User: An arginine on a target loop, surrounded by binder side chains, marks this site on the ribonuclease P protein component from Lentisphaerota. The binder is an 89-residue minibinder.

Target: MPEEKSRKSKDLDSVFGKDSRLANFSNIDLVKRTGISLTGRYCVLVCLKTPPDGQRRVAFLISRRFSLLAVQRNRARRLFREVFRRIYPSLLPVWMLLIPRRRILDAKMQDVLEEVRGLLSRSELYQESP

Starting design: QEELDDGLKDLRALEVLLGLMKVDLSDPEEFSKFEQELYEGFEMSEKDQKELEKAFKKFRDKVLKENPNISQEDLKEKFFNFYDDFLFQ

Predicted complex (target, then binder):
């Protein structure tokens, strides 16, 4: 078994540790009440700049109102995980909520990624590396 | 001005759920009003409402049995986590 595949799996798992999850009633309420809303074609982001713990955290809000079909909710969840994984190295400190719009069901991951990068850049939450 | 975007509807539904923080859990009418607002905010079918109600009552009874002296604040946290798991999973 090539060691390289094992390393890739561990690297992916480490990106989405407990430290990047936004949880707790009061923290989600704080983001909802005081965060800025950024509306895109495929999703809505609610972002709290300068978060209390200085960390980069996300919650995916994928409801039964969005879709009654578990396969569609799971697809949106996988898409959001991949988008967050790709933006994470360049993301400034923020607590955010990611909410799918129904058009996301017809979207390519790359289109959603470009939209999210654009929304975050215009809000000074995304930093390109030299 | 009344046109709602589908993503914004979910944000509004979250706002309804977060209203749990302001509910007096010792007042059955306040909690019943919260439940109705929740069903409406998530646009739940009658079947889904009954499923949620049944699951919630079972969860609530277990929490109170295991934690007879639980504070309202801690109870609201457990209720929030239950609803969040059911509605956003």

How should I read the results?

Advisor: All structures and binding outcomes here are computed, with no experiment behind them. Each step mutates the incumbent, the best design so far, and is compared with it.

User: What does L11W do in the binder's first helix?

Advisor: It is predicted to weaken binding greatly. Leu11 nestles against the target's Lys32, Val46 and Ile99, whereas the tryptophan variant has no reliable pose. The indole is probably too bulky for this hydrophobic patch.

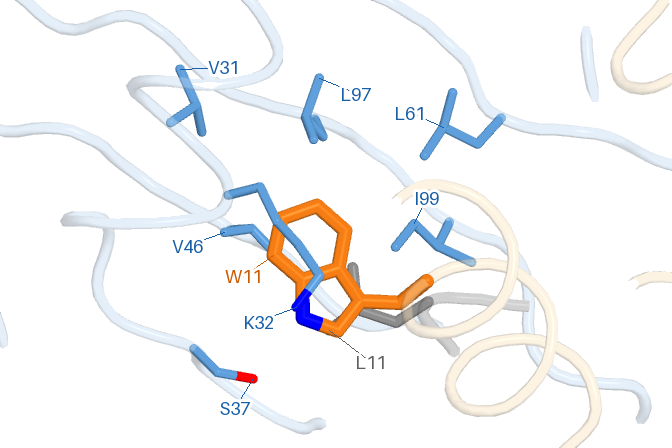
L11W near target Lys32, Val46 and Ile99, with the old side chain gray, the new one orange and target residues blue. These views use one predicted model apiece and draw its polar contacts as dashes; some don't hold up in repeat predictions, and the text doesn't count them.

User: And F42R, in the second helix?

Advisor: The modelled interface deteriorates sharply. Phe42 rests on the target's Ser63; with arginine, the binder cannot be placed confidently. A positive charge may be unwelcome beside the target's Arg64 and Arg65.

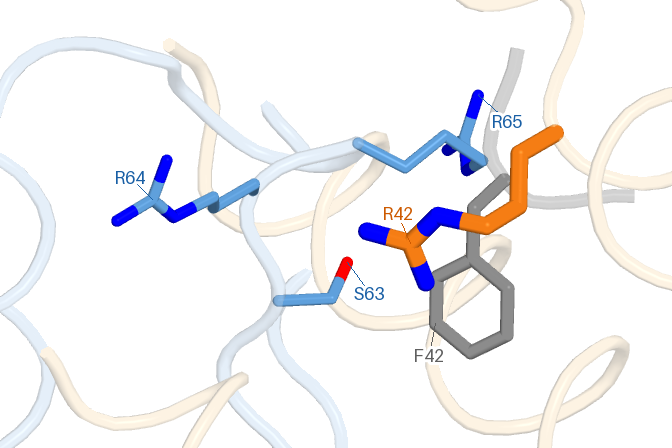
F42R overlaid on the earlier pose, with target Ser63, Arg64 and Arg65.

User: What about F42W?

Advisor: The predicted effect is strongly negative. The ring against the target's Ser63 grows, and no dependable pose emerges. Tryptophan is neutral, so charge alone cannot explain both results; phenylalanine's shape probably matters.

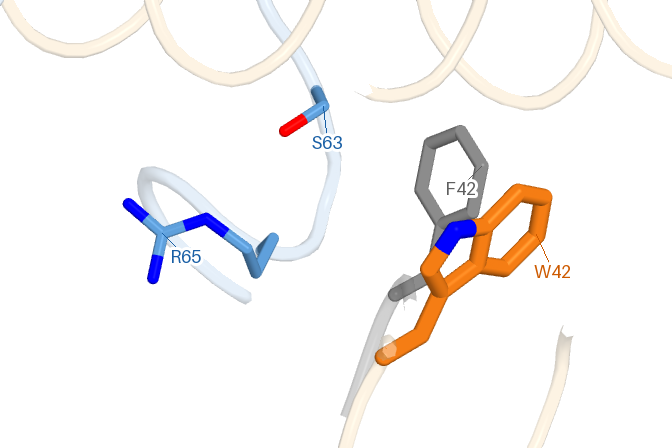
F42W overlaid on the earlier pose, with target Ser63 and Arg65.

User: How does M21V fare in the first helix?

Advisor: It is expected to reduce affinity severely. Met21 lies against the target's Phe25 and Asp29, while the valine variant's placement is uncertain. Branching close to the backbone may fit this helix poorly.

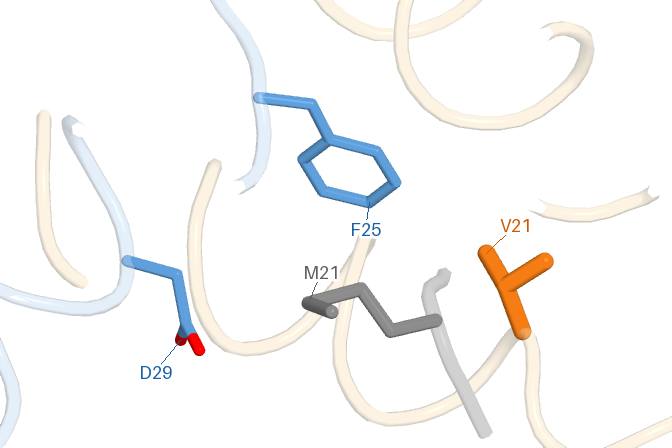
M21V overlaid on the earlier pose, with target Phe25 and Asp29.

User: What about L8E in the first helix, together with Q89N at the C-terminus?

Advisor: The modelled interface improves, and the pair enters the incumbent. Leu8 only grazes the target's Thr39 and Val44, and Glu8 has no lasting contact. Asn89 keeps glutamine's backbone hydrogen bond to the target's Arg73. These contacts don't explain the gain, and neither mutation can be credited alone.

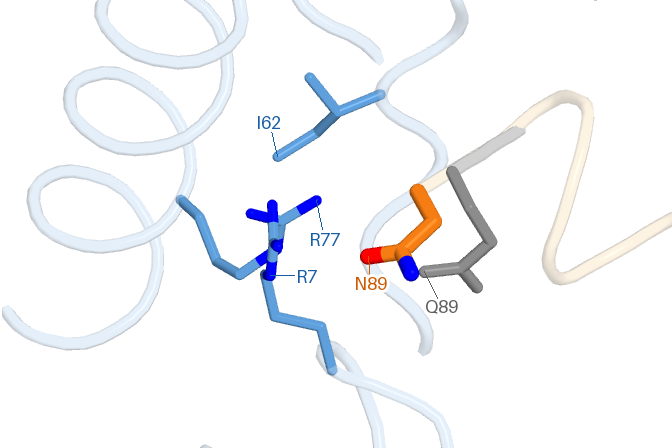
Q89N with target Arg7, Ile62 and Arg77.

User: And D6A, in the first helix?

Advisor: The predicted effect is negative. Asp6 forms a salt bridge with the target's Arg101 and hydrogen bonds with Arg65 and Arg102; alanine merely leans on Arg102. Binder Glu77 gains contact with Phe25, but Phe42, Glu43 and Leu87 lose contacts along the target's Ser63–Arg65 loop. An acid seems better suited to these basic surroundings.

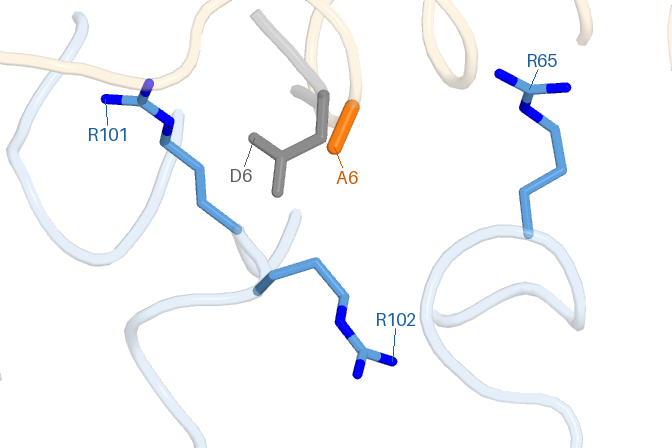
D6A with target Arg65, Arg101 and Arg102.

User: What does G7A do next door?

Advisor: It is predicted to strengthen binding and is carried forward. Gly7 hardly reaches the target's Val44, Ile99 and Arg101, while alanine's methyl sits against Val44 and Ile99, plausibly filling a hydrophobic gap and steadying the helix. Binder Lys9 and Gly41 gain backbone hydrogen bonds to the target's Arg65. Asp6 trades its own for packing and loses its Arg101 salt bridge, which therefore looks dispensable.

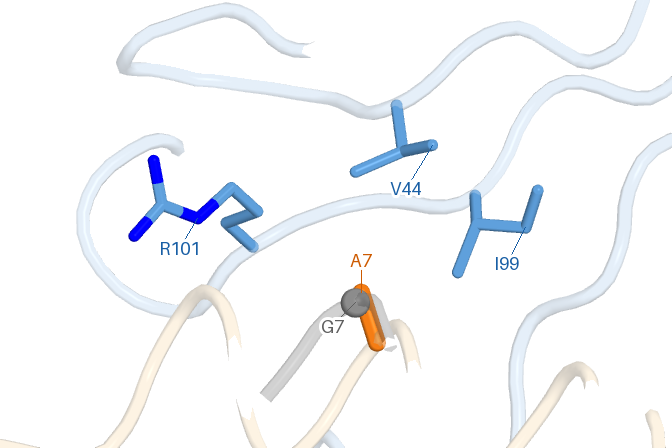
G7A with target Val44, Ile99 and Arg101.

User: And L17Y, further along that helix?

Advisor: The modelled interface deteriorates drastically. Leu17 just brushes the target's Phe25, and tyrosine leaves no credible pose. So faint a contact explains little, though the larger ring might crowd the interface or the binder's own core.

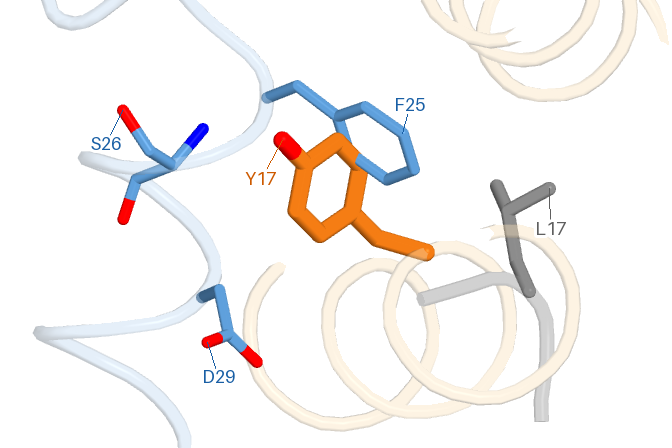
L17Y overlaid on the earlier pose, with target Phe25, Ser26 and Asp29.

User: What about L4E, in the N-terminal loop?

Advisor: Predicted binding is essentially unchanged, so the incumbent stays. Leu4 touches the target's Thr39 and glutamate has no stable partner, suggesting that this contact contributes little.

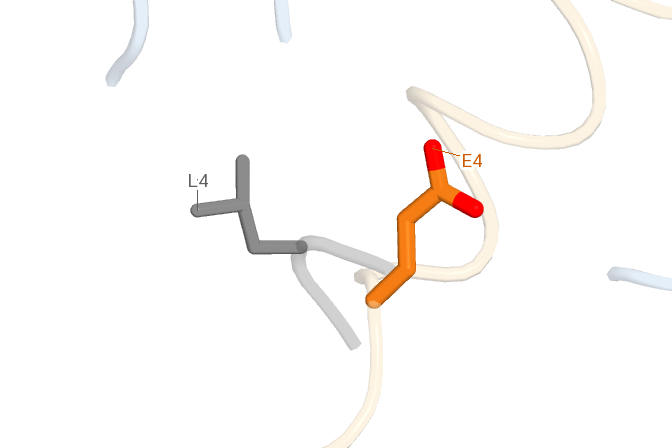
L4E, with the old binder overlaid on the new pose and no target residue close enough to draw.

User: How does L18I fare in the first helix?

Advisor: It is expected to reduce affinity. Leu18 meets the target's Phe25, Asp29 and Lys32. Isoleucine exchanges Phe25 for Ile28, and binder Leu20 also loses Phe25. Leucine's shape apparently covers that aromatic ring better.

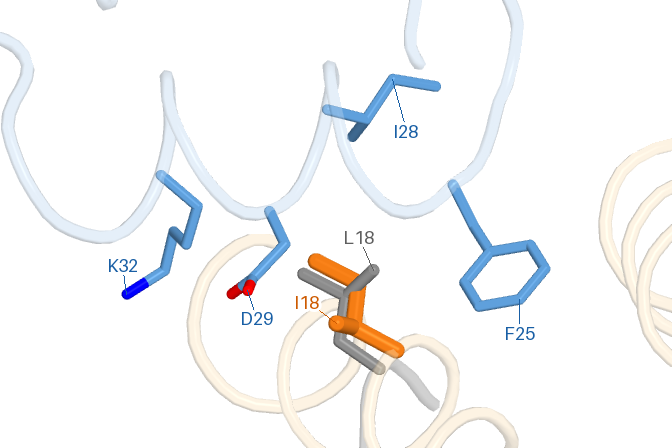
L18I with target Phe25, Ile28, Asp29 and Lys32.

User: What does M21G do?

Advisor: The predicted effect is positive, and Gly21 joins the incumbent. Methionine's packing on the target's Phe25 and Asp29 dwindles to a faint touch on Phe25. Binder Leu20 loses Phe25 and Asn89 loses Arg73, but Glu77 and Phe80 now reach the target's Asn24, and Phe88 forms a backbone hydrogen bond with Ile62. Removing the side chain may let the binder settle differently, a freedom branched valine would not offer.

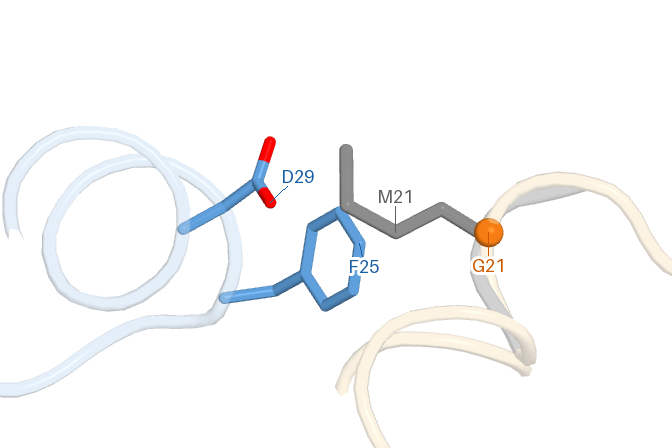
M21G with target Phe25 and Asp29.

User: And Y83L, in the fourth helix?

Advisor: The predicted effect is about neutral, and it is not kept. Neither residue contacts the target consistently. Binder Phe88 loses its backbone bond with Ile62 at no evident cost.

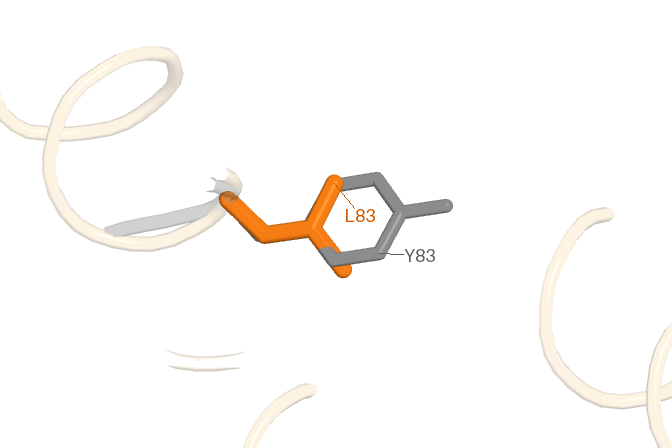
Y83L, with no target residue close enough to draw.

User: What about E51D in the third helix, with E77Q in the fourth?

Advisor: Together they are predicted to weaken binding. The shorter Asp51 loses glutamate's salt bridge to the target's Arg64. Gln77 keeps its contact with Asn24 and its hydrogen bond to Phe25's backbone, adding bonds to Ala23 and Asn24 and packing on Phe25. Binder Phe80 loses Asn24, and Phe88 its Ile62 bond. The missing salt bridge is a plausible cause, but neither mutation is isolated.

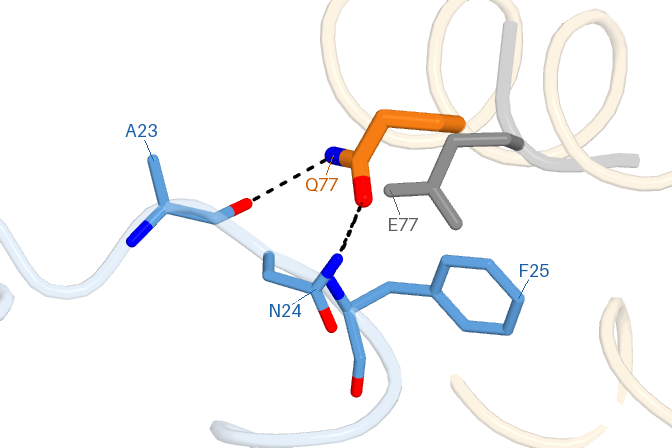
E77Q with target Ala23, Asn24 and Phe25.

User: How does F42H fare?

Advisor: It is expected to reduce affinity dramatically. Phe42 now bonds to the target's Arg65 through its backbone, which histidine could also do, yet no trustworthy pose results. Given the arginine and tryptophan outcomes, the phenyl ring may support the binder's own packing and so position that backbone.

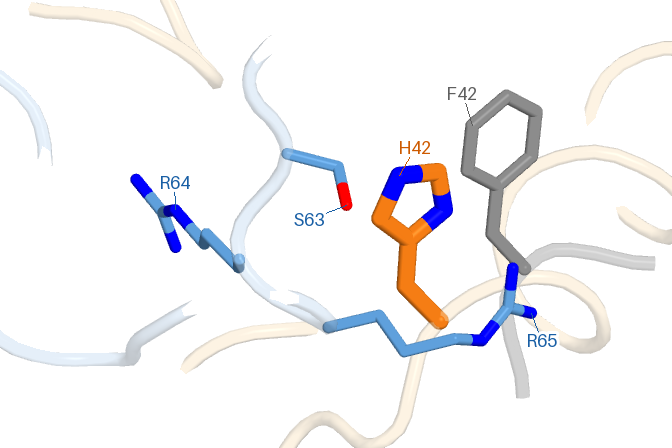
F42H overlaid on the earlier pose, with target Ser63, Arg64 and Arg65.

User: And E15D, in the first helix?

Advisor: The modelled interface is about as good as before, so Glu15 remains. Aspartate preserves the salt bridge to the target's Lys32 and also lies against it. Either acid seems able to reach this flexible lysine.

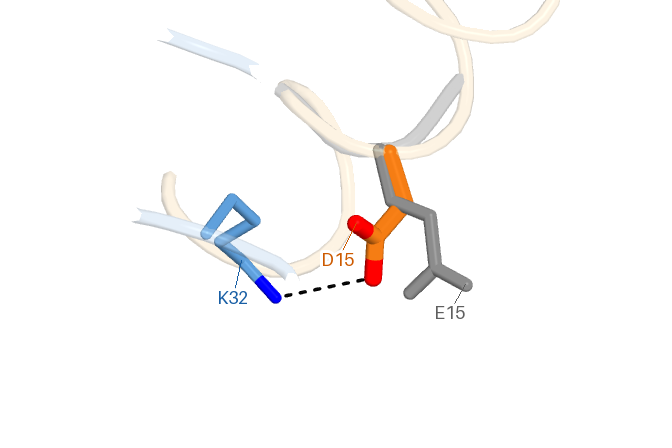
E15D with target Lys32.

User: What does E77L do?

Advisor: It is predicted to weaken binding. Leucine rests on the target's Phe25 but gives up glutamate's hydrogen bond to that backbone and its Asn24 contact. Binder Phe80 also loses Asn24, while Asn89 swaps its Ile62 backbone bond for a hydrogen bond to the target's Arg77. A polar tip seems useful here, though glutamine's did not suffice alongside E51D.

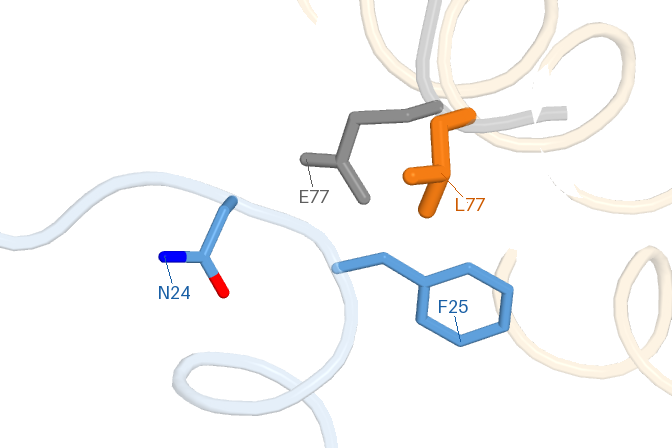
E77L with target Asn24 and Phe25.

User: Which design is best overall?

Advisor: The one carrying G7A, L8E, M21G and Q89N. It has a confidently modelled interface and is predicted to bind far better than the start.

Final design: QEELDDAEKDLRALEVLLGLGKVDLSDPEEFSKFEQELYEGFEMSEKDQKELEKAFKKFRDKVLKENPNISQEDLKEKFFNFYDDFLFN

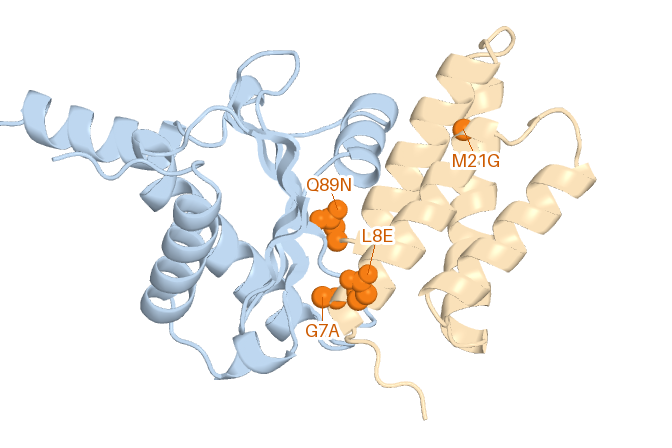
The final complex, with the target pale blue, the binder pale orange and side chains changed from the start as orange spheres.

User: So what does this target want from a binder?

Advisor: The predictions favor closely fitting hydrophobic side chains flanked by acids. Binder Ala7 and Leu11 cover the target's Val44, Val46 and Ile99, while Leu14, Leu18 and Phe80 cover the helix bearing Phe25 and Ile28. Glycine is favored at binder position 21, phenylalanine at 42 and aspartate at 6.

In the model, binder Asp10 and Glu43 pair with the target's Arg65, Asp48 and Glu51 with Arg64, Asp5 with Arg101, and either acid at 15 with Lys32. Binder Glu77 bonds to Phe25's backbone, and Phe88 and Asn89 to Ile62's. Several of these positions are never varied, so their roles rest on contacts alone.

The predictions disfavor large aromatics at binder positions 11 and 17, side chains branched near the backbone at 18 and 21, replacing Phe42, and trading Asp6 or Glu77 for nonpolar residues.